Substitutions in a minibinder against the putative monooxygenase ycnE

The starting design is an 89-residue minibinder that sits against the strands of its target, the putative monooxygenase ycnE from Eubacteriales. All structures and binding effects here are computed, not measured.

Target: MYGINVIYTMKPGKREEFLAGVTASGAQAAVRREEGCLQYDYFTSVDDPDKLLLLEKWTTRETQKVHMGQPHMALIQEVKDRYAADTILETYDLP

Starting design: GLTVEDVKEAAARYGFKALDEVKRDGEIKSILFAFDPPPNAYILNVFFRDNGEIVLELYAAPANPEKRREKYKEMAKKAAKEIKEYISQ

Predicted structure:
């Protein structure tokens, strides 16, 4: 099992627009339907209004690699380009 | 020195259950904890930075009803503060 934590820093004041954009695009739902997707959930920072956490879990590194090539990822990238300033990825293997 | 196991013990004491450990070269770099249940719960991420700093970040699920989220928000903030104080000793 392959896990990814994506730590977003949003452009100032844009976090809620980012979340609304991802929801409206239908991309989160599409990712959750991908073969091998075990988790794809967003969480908002309590203390920093411009921080957001995405938790991803995939059955394998290969299913995650296939995920990155899916057409709906372009919709997520559009929302990211508009509202996100930076991302930090933490990747890990799980039993 | 303070260990990864000390952090896990502190988190469990204050209601956080360890979910995942981020490892690099056999070394734990961060631990994700949940304050149950995950879809409507708080997530605490604890980073073990290379300079020895331990950083705690508290996160909430965005879809919680306002009143339920407020109830758990103060509990989670208090627990995170207690954990931070414990690991700073």

On the binder's fourth strand, Leu58 and Ala60 form backbone hydrogen bonds with target Val46 and Thr44, while Tyr59 lies against a patch including target Phe43 and Leu53. On the first strand, Asp20 forms a salt bridge with target Lys57 and rests against target Tyr92 and Leu94. Each step makes substitutions in the template, meaning the best binder so far.

Q: Is binding lost with Ala41Ile/Ala60Gly?

A: No, it is predicted to be preserved, and the template stays. Ile41 grazes target Phe43 from a loop. Gly60 keeps the hydrogen bonds to target Thr44, which need only its backbone, while binder Pro62 leaves target Tyr42.

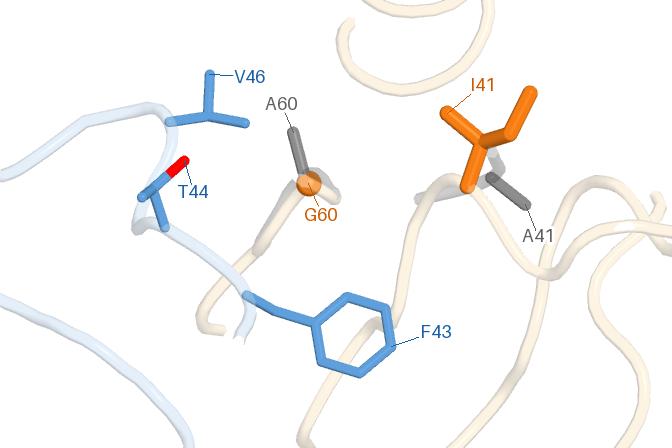
Ala41Ile/Ala60Gly, with old side chains gray, new ones orange, and target Phe43, Thr44 and Val46 blue. Each close-up shows one of several predicted models, with close polar atoms joined by dashes; the text goes by what most predictions agree on, which may be fewer bonds.

Q: Were the binder to carry Asp20Phe/Ile43Val, how would it fare?

A: Likely worse than the template. Phe20 lies against target Asn5 and Tyr92 but gives up the salt bridge and target Leu94. On the third strand, Val43 keeps target Phe43 and adds Leu53, apparently too little to compensate.

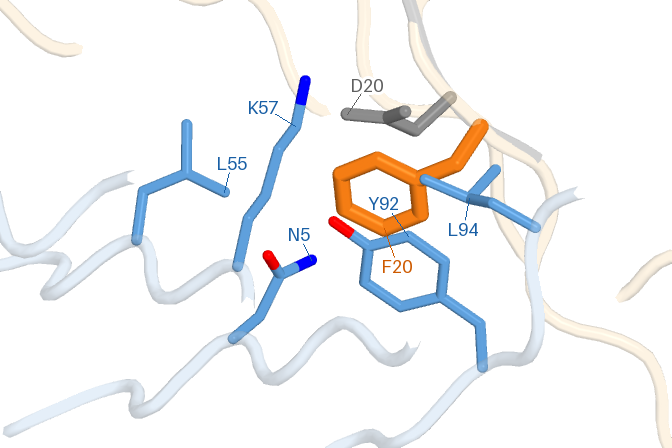
Asp20Phe with target Asn5, Lys57, Tyr92 and Leu94.

Q: Would Asp20Gln/Pro62Met bind better or worse than the template?

A: Neither; predicted binding is about the same, so the template stays. Gln20 trades the salt bridge for hydrogen bonds to target Asn5 and Tyr92. Met62 reaches target Leu19 and Thr44 and forms a backbone hydrogen bond with target Tyr42. Gains and losses may cancel.

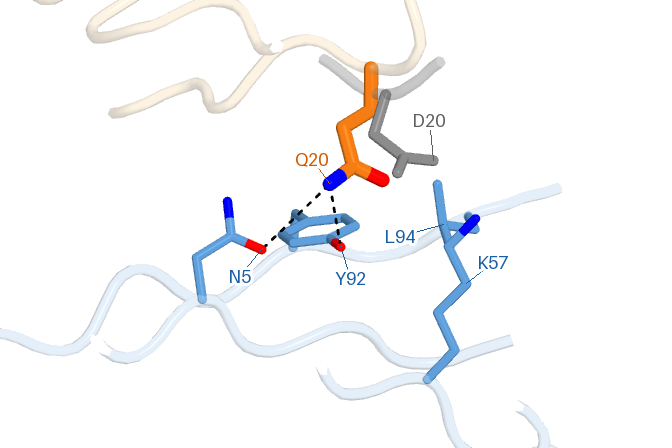
Asp20Gln with target Asn5, Lys57 and Tyr92.

Q: Is Asp20Glu/Ala60Lys affinity-enhancing, affinity-reducing or neutral?

A: Affinity-reducing, by prediction. Glu20 keeps the salt bridge and hydrogen-bonds to target Tyr92, though it loses Leu94. Lys60 preserves the strand pairing and adds contact with target Val46. These contacts offer no clear explanation.

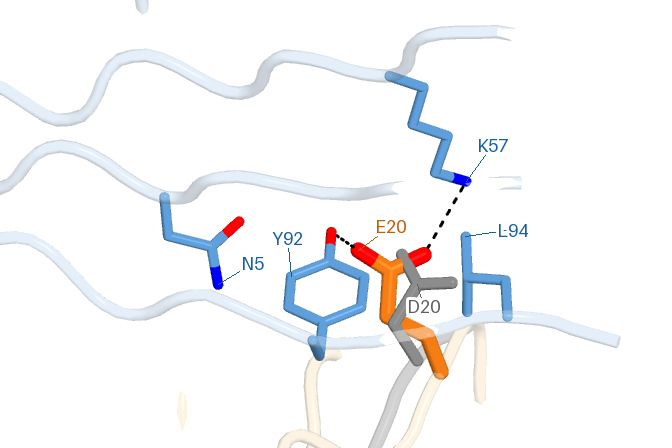
Asp20Glu with target Lys57, Tyr92 and Leu94.

Q: Does Glu21Val/Tyr72Phe make a better, worse or equivalent binder?

A: A better binder, as modelled, and it becomes the template. Val21 only brushes target Tyr92, as glutamate does, and Phe72 on the second helix newly grazes target Val46. Binder Tyr42, Pro62 and Lys77 lose contacts, so the interface does not explain the gain. Valine's preference for strands may contribute.

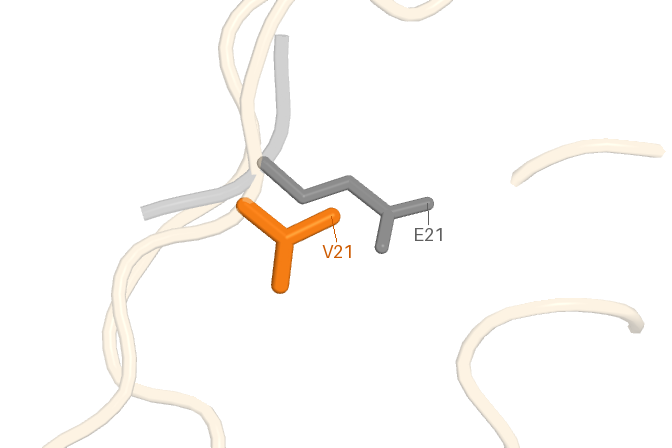
Glu21Val, with no target residue near enough to draw.

Q: Is binding lost with Asn40Gly/Ala41Glu?

A: Yes, predicted binding declines. Position 40 still skims target Phe43, but Glu41 loses alanine's light touch there, and binder Leu32 leaves target Leu55. A more flexible loop or a charge near the aromatic ring could be responsible.

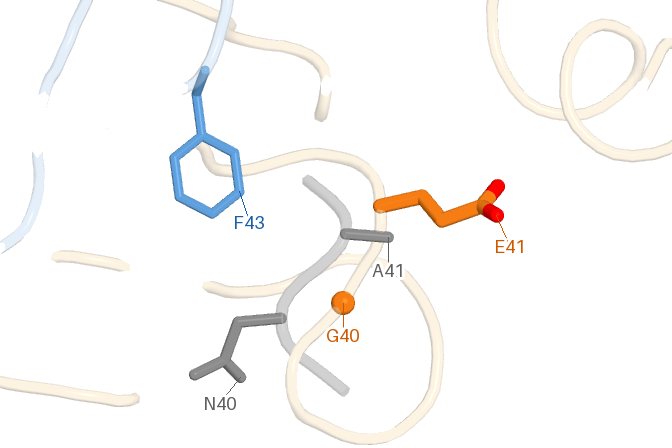
Asn40Gly/Ala41Glu with target Phe43.

Q: Were the binder to carry Ala61Met, how would it fare?

A: Likely worse than the template. Just past the fourth strand, Met61 rests on target Phe43 as alanine does. The longer side chain finds no new partner, suggesting that a small one suits this spot.

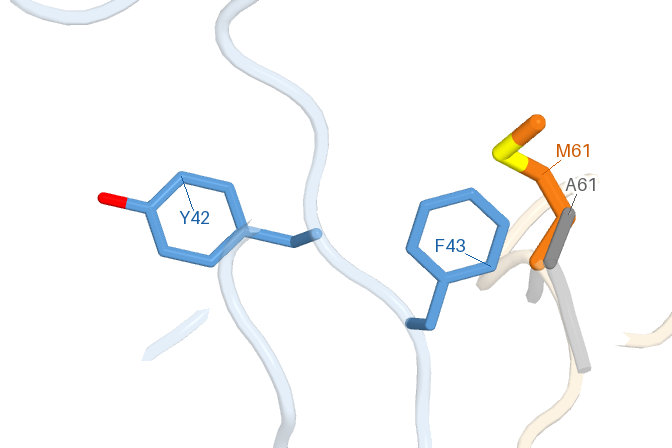
Ala61Met with target Tyr42 and Phe43.

Q: Would Leu32Ser/Phe47Trp bind better or worse than the template?

A: Far worse, by prediction. On the second strand, Ser32 gives up leucine's packing against target Leu55 and only grazes Asn5. On the third, Trp47 keeps target Glu90 and adds Ile7. Lost hydrophobic contact is a plausible cause, though tryptophan's bulk may also matter.

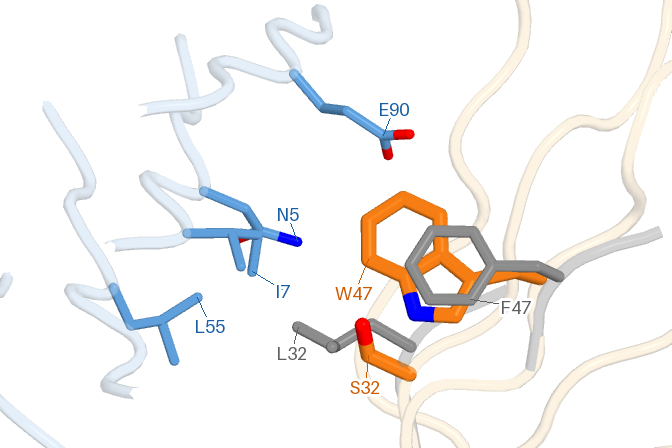
Leu32Ser/Phe47Trp with target Asn5, Ile7, Leu55 and Glu90.

Q: Is Leu32Ile/Phe72Trp affinity-enhancing, affinity-reducing or neutral?

A: It is computed to be affinity-reducing. Ile32 meets target Leu55 more lightly than leucine, and Trp72 loses the faint contact with target Val46. Either loosening could contribute.

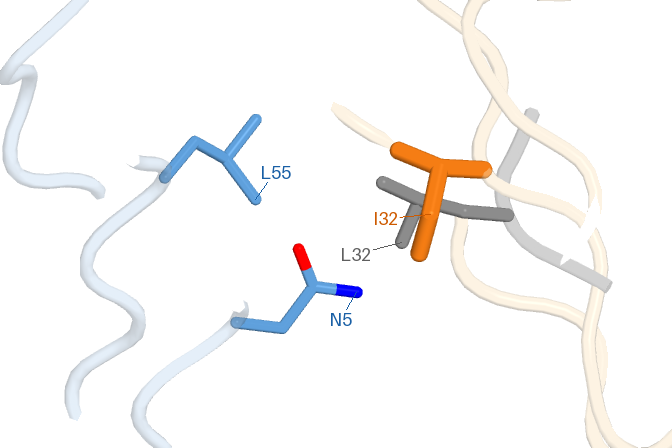
Leu32Ile with target Asn5 and Leu55.

Q: Does Ala41Ile/Tyr59Asn make a better, worse or equivalent binder?

A: A worse binder, as modelled. Asn59 hydrogen-bonds to the backbone of target Ser45 and keeps Leu53, but loses the ring's spread across target Phe43, Thr44 and Leu52. Ile41 makes no lasting contact. Since Ala41Ile is tolerated in an earlier pair, the missing ring is the likelier cause.

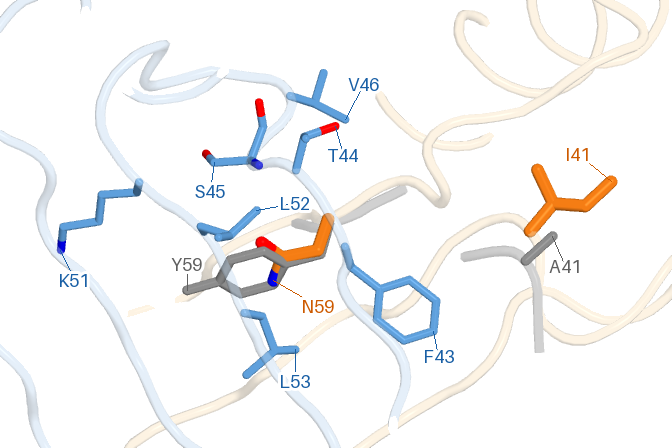
Ala41Ile/Tyr59Asn with target Phe43, Thr44, Ser45, Leu52 and Leu53.

Q: Is binding lost with Ala60Tyr/Ala61Tyr?

A: Yes, predicted binding declines sharply. Tyr60 keeps the strand pairing and adds packing against target Thr44 and Val46, while Tyr61 reaches target Asp41 as well as Phe43. The added contacts do not explain the fall; perhaps two large rings crowd the paired strands.

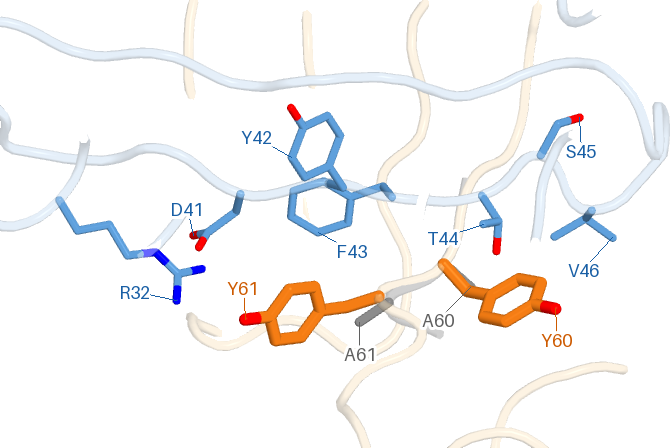
Ala60Tyr/Ala61Tyr with target Asp41, Phe43, Thr44 and Val46.

Q: Were the binder to carry Glu57Asp/Ala61Met, how would it fare?

A: Likely worse than the template. Asp57 retains the fourth strand's salt bridge to target Lys51, and Met61 stays on target Phe43. Ala61Met is unfavorable alone, so it may account for this result too.

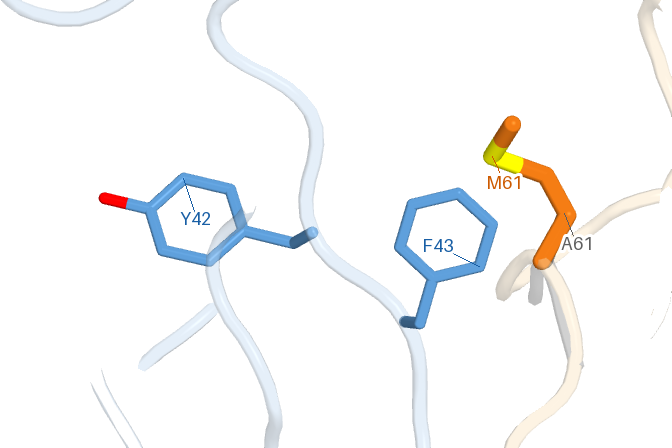
Ala61Met with target Tyr42 and Phe43.

Q: Would Val22Tyr/Leu32Ile bind better or worse than the template?

A: Better, by prediction, and both substitutions carry forward. Where Val22 touches target Glu90, Tyr22 spreads across target Asn5, Tyr92 and Leu94. Ile32 keeps target Leu55. Binder Lys23 and Arg24 gain hydrogen bonds to the backbone of target Asp93 and Thr91, and binder Lys29 meets target Tyr92 as binder Asp20 leaves it. The broad ring may help seat the first strand, although its effect is not isolated.

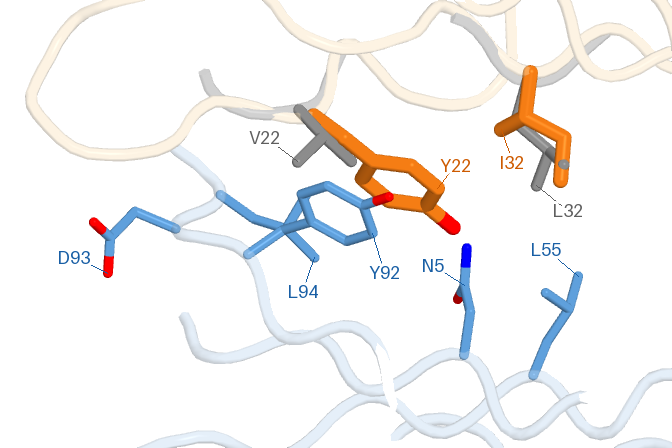
Val22Tyr/Leu32Ile with target Asn5, Leu55, Tyr92 and Leu94, the old binder overlaid on the new pose.

Q: Is Pro38Phe affinity-enhancing, affinity-reducing or neutral?

A: It is computed to be affinity-enhancing and joins the template. Proline makes no lasting contact from this loop, whereas Phe38 reaches target Phe43, plausibly helping to bury its ring. Binder Arg69 also gains packing and a hydrogen bond to the backbone at target Val46, and binder Arg24 settles against target Tyr92.

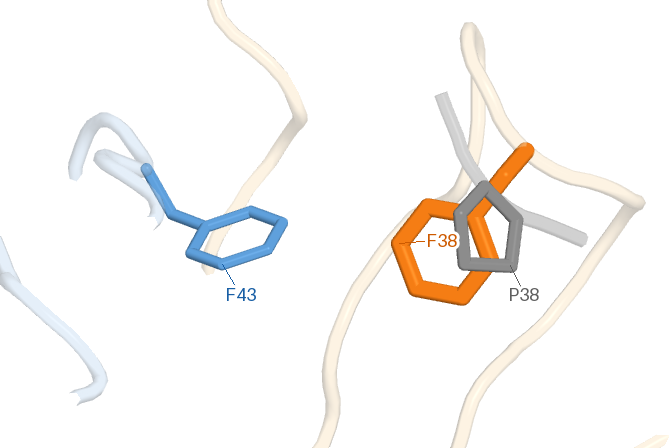
Pro38Phe with target Phe43.

Q: Does Ala60Glu make a better, worse or equivalent binder?

A: A worse binder, as modelled. Glu60 keeps the bonds to target Thr44, but binder Phe38 leaves target Phe43 and binder Arg69 loses its hydrogen bond. The longer, charged side chain may unsettle the fit, despite salt bridges gained elsewhere.

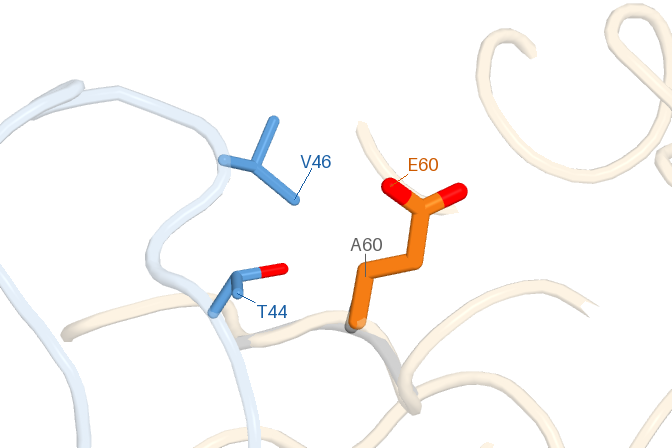
Ala60Glu with target Thr44 and Val46.

Q: Is binding lost with Phe47Leu/Ala60Gly?

A: Yes, it is expected to decline. Leu47 loses the ring's light contacts with target Glu90 and Tyr92, while Gly60 maintains the strand pairing. Glycine is tolerated there in an earlier pair, which points tentatively to Phe47Leu.

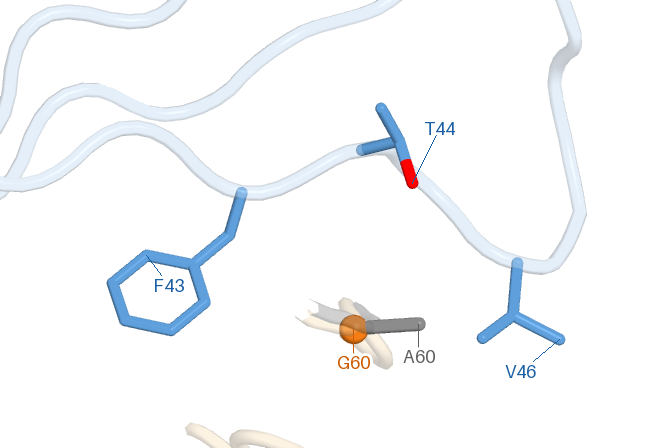
Ala60Gly with target Phe43, Thr44 and Val46.

Q: Were the binder to carry Phe38Lys/Phe47Leu, how would it fare?

A: Likely worse than the template. Lys38 gives up the packing against target Phe43, and Leu47 again falls short of the target. Losing either ring could matter.

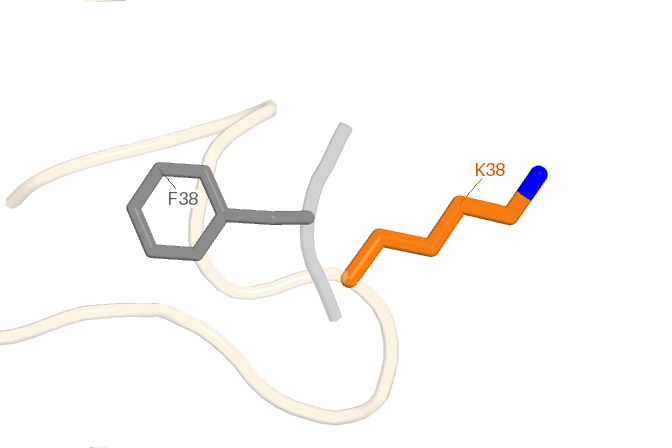
Phe38Lys, the old binder overlaid on the new pose, with no target residue near enough to draw.

The best design overall carries Glu21Val/Val22Tyr/Leu32Ile/Pro38Phe/Tyr72Phe. It is predicted to bind far better than the start, with a confidently modelled interface.

Final design: GLTVEDVKEAAARYGFKALDVYKRDGEIKSIIFAFDPFPNAYILNVFFRDNGEIVLELYAAPANPEKRREKFKEMAKKAAKEIKEYISQ

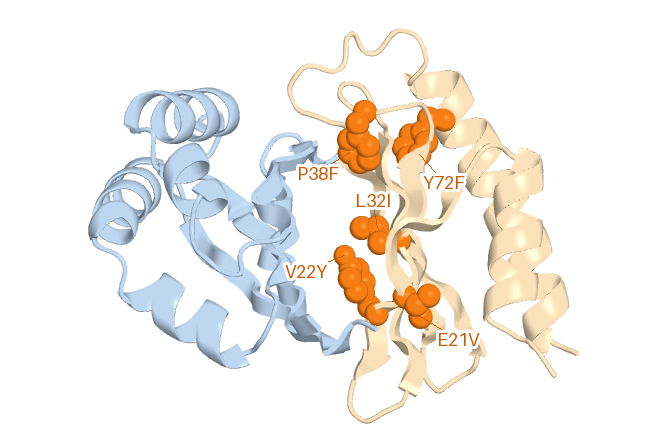
The final complex, with the target pale blue, the binder pale orange and the substituted side chains as orange spheres.

The predictions favor a binder that makes backbone hydrogen bonds in two places: from Leu58 and Ala60 to target Val46 and Thr44, and from Lys23 to target Asp93. Around these, they favor aromatic rings at binder positions 38 and 59 against target Phe43, and at 22 against target Tyr92 and Leu94. Leucine or isoleucine at 32 suits target Leu55, and phenylalanine appears worth keeping at 47. Binder Val21 and Phe72 are supported only as a pair, as are Tyr22 and Ile32. Binder Asp20 pairs with target Lys57, though glutamine is tolerated there alongside Pro62Met.

The predictions also favor keeping binder positions 60 and 61 small, since larger side chains fare worse even when they add contacts. On the less certain evidence of paired substitutions, they discourage small polar residues at 32 and 59 and charges at 38 and 41.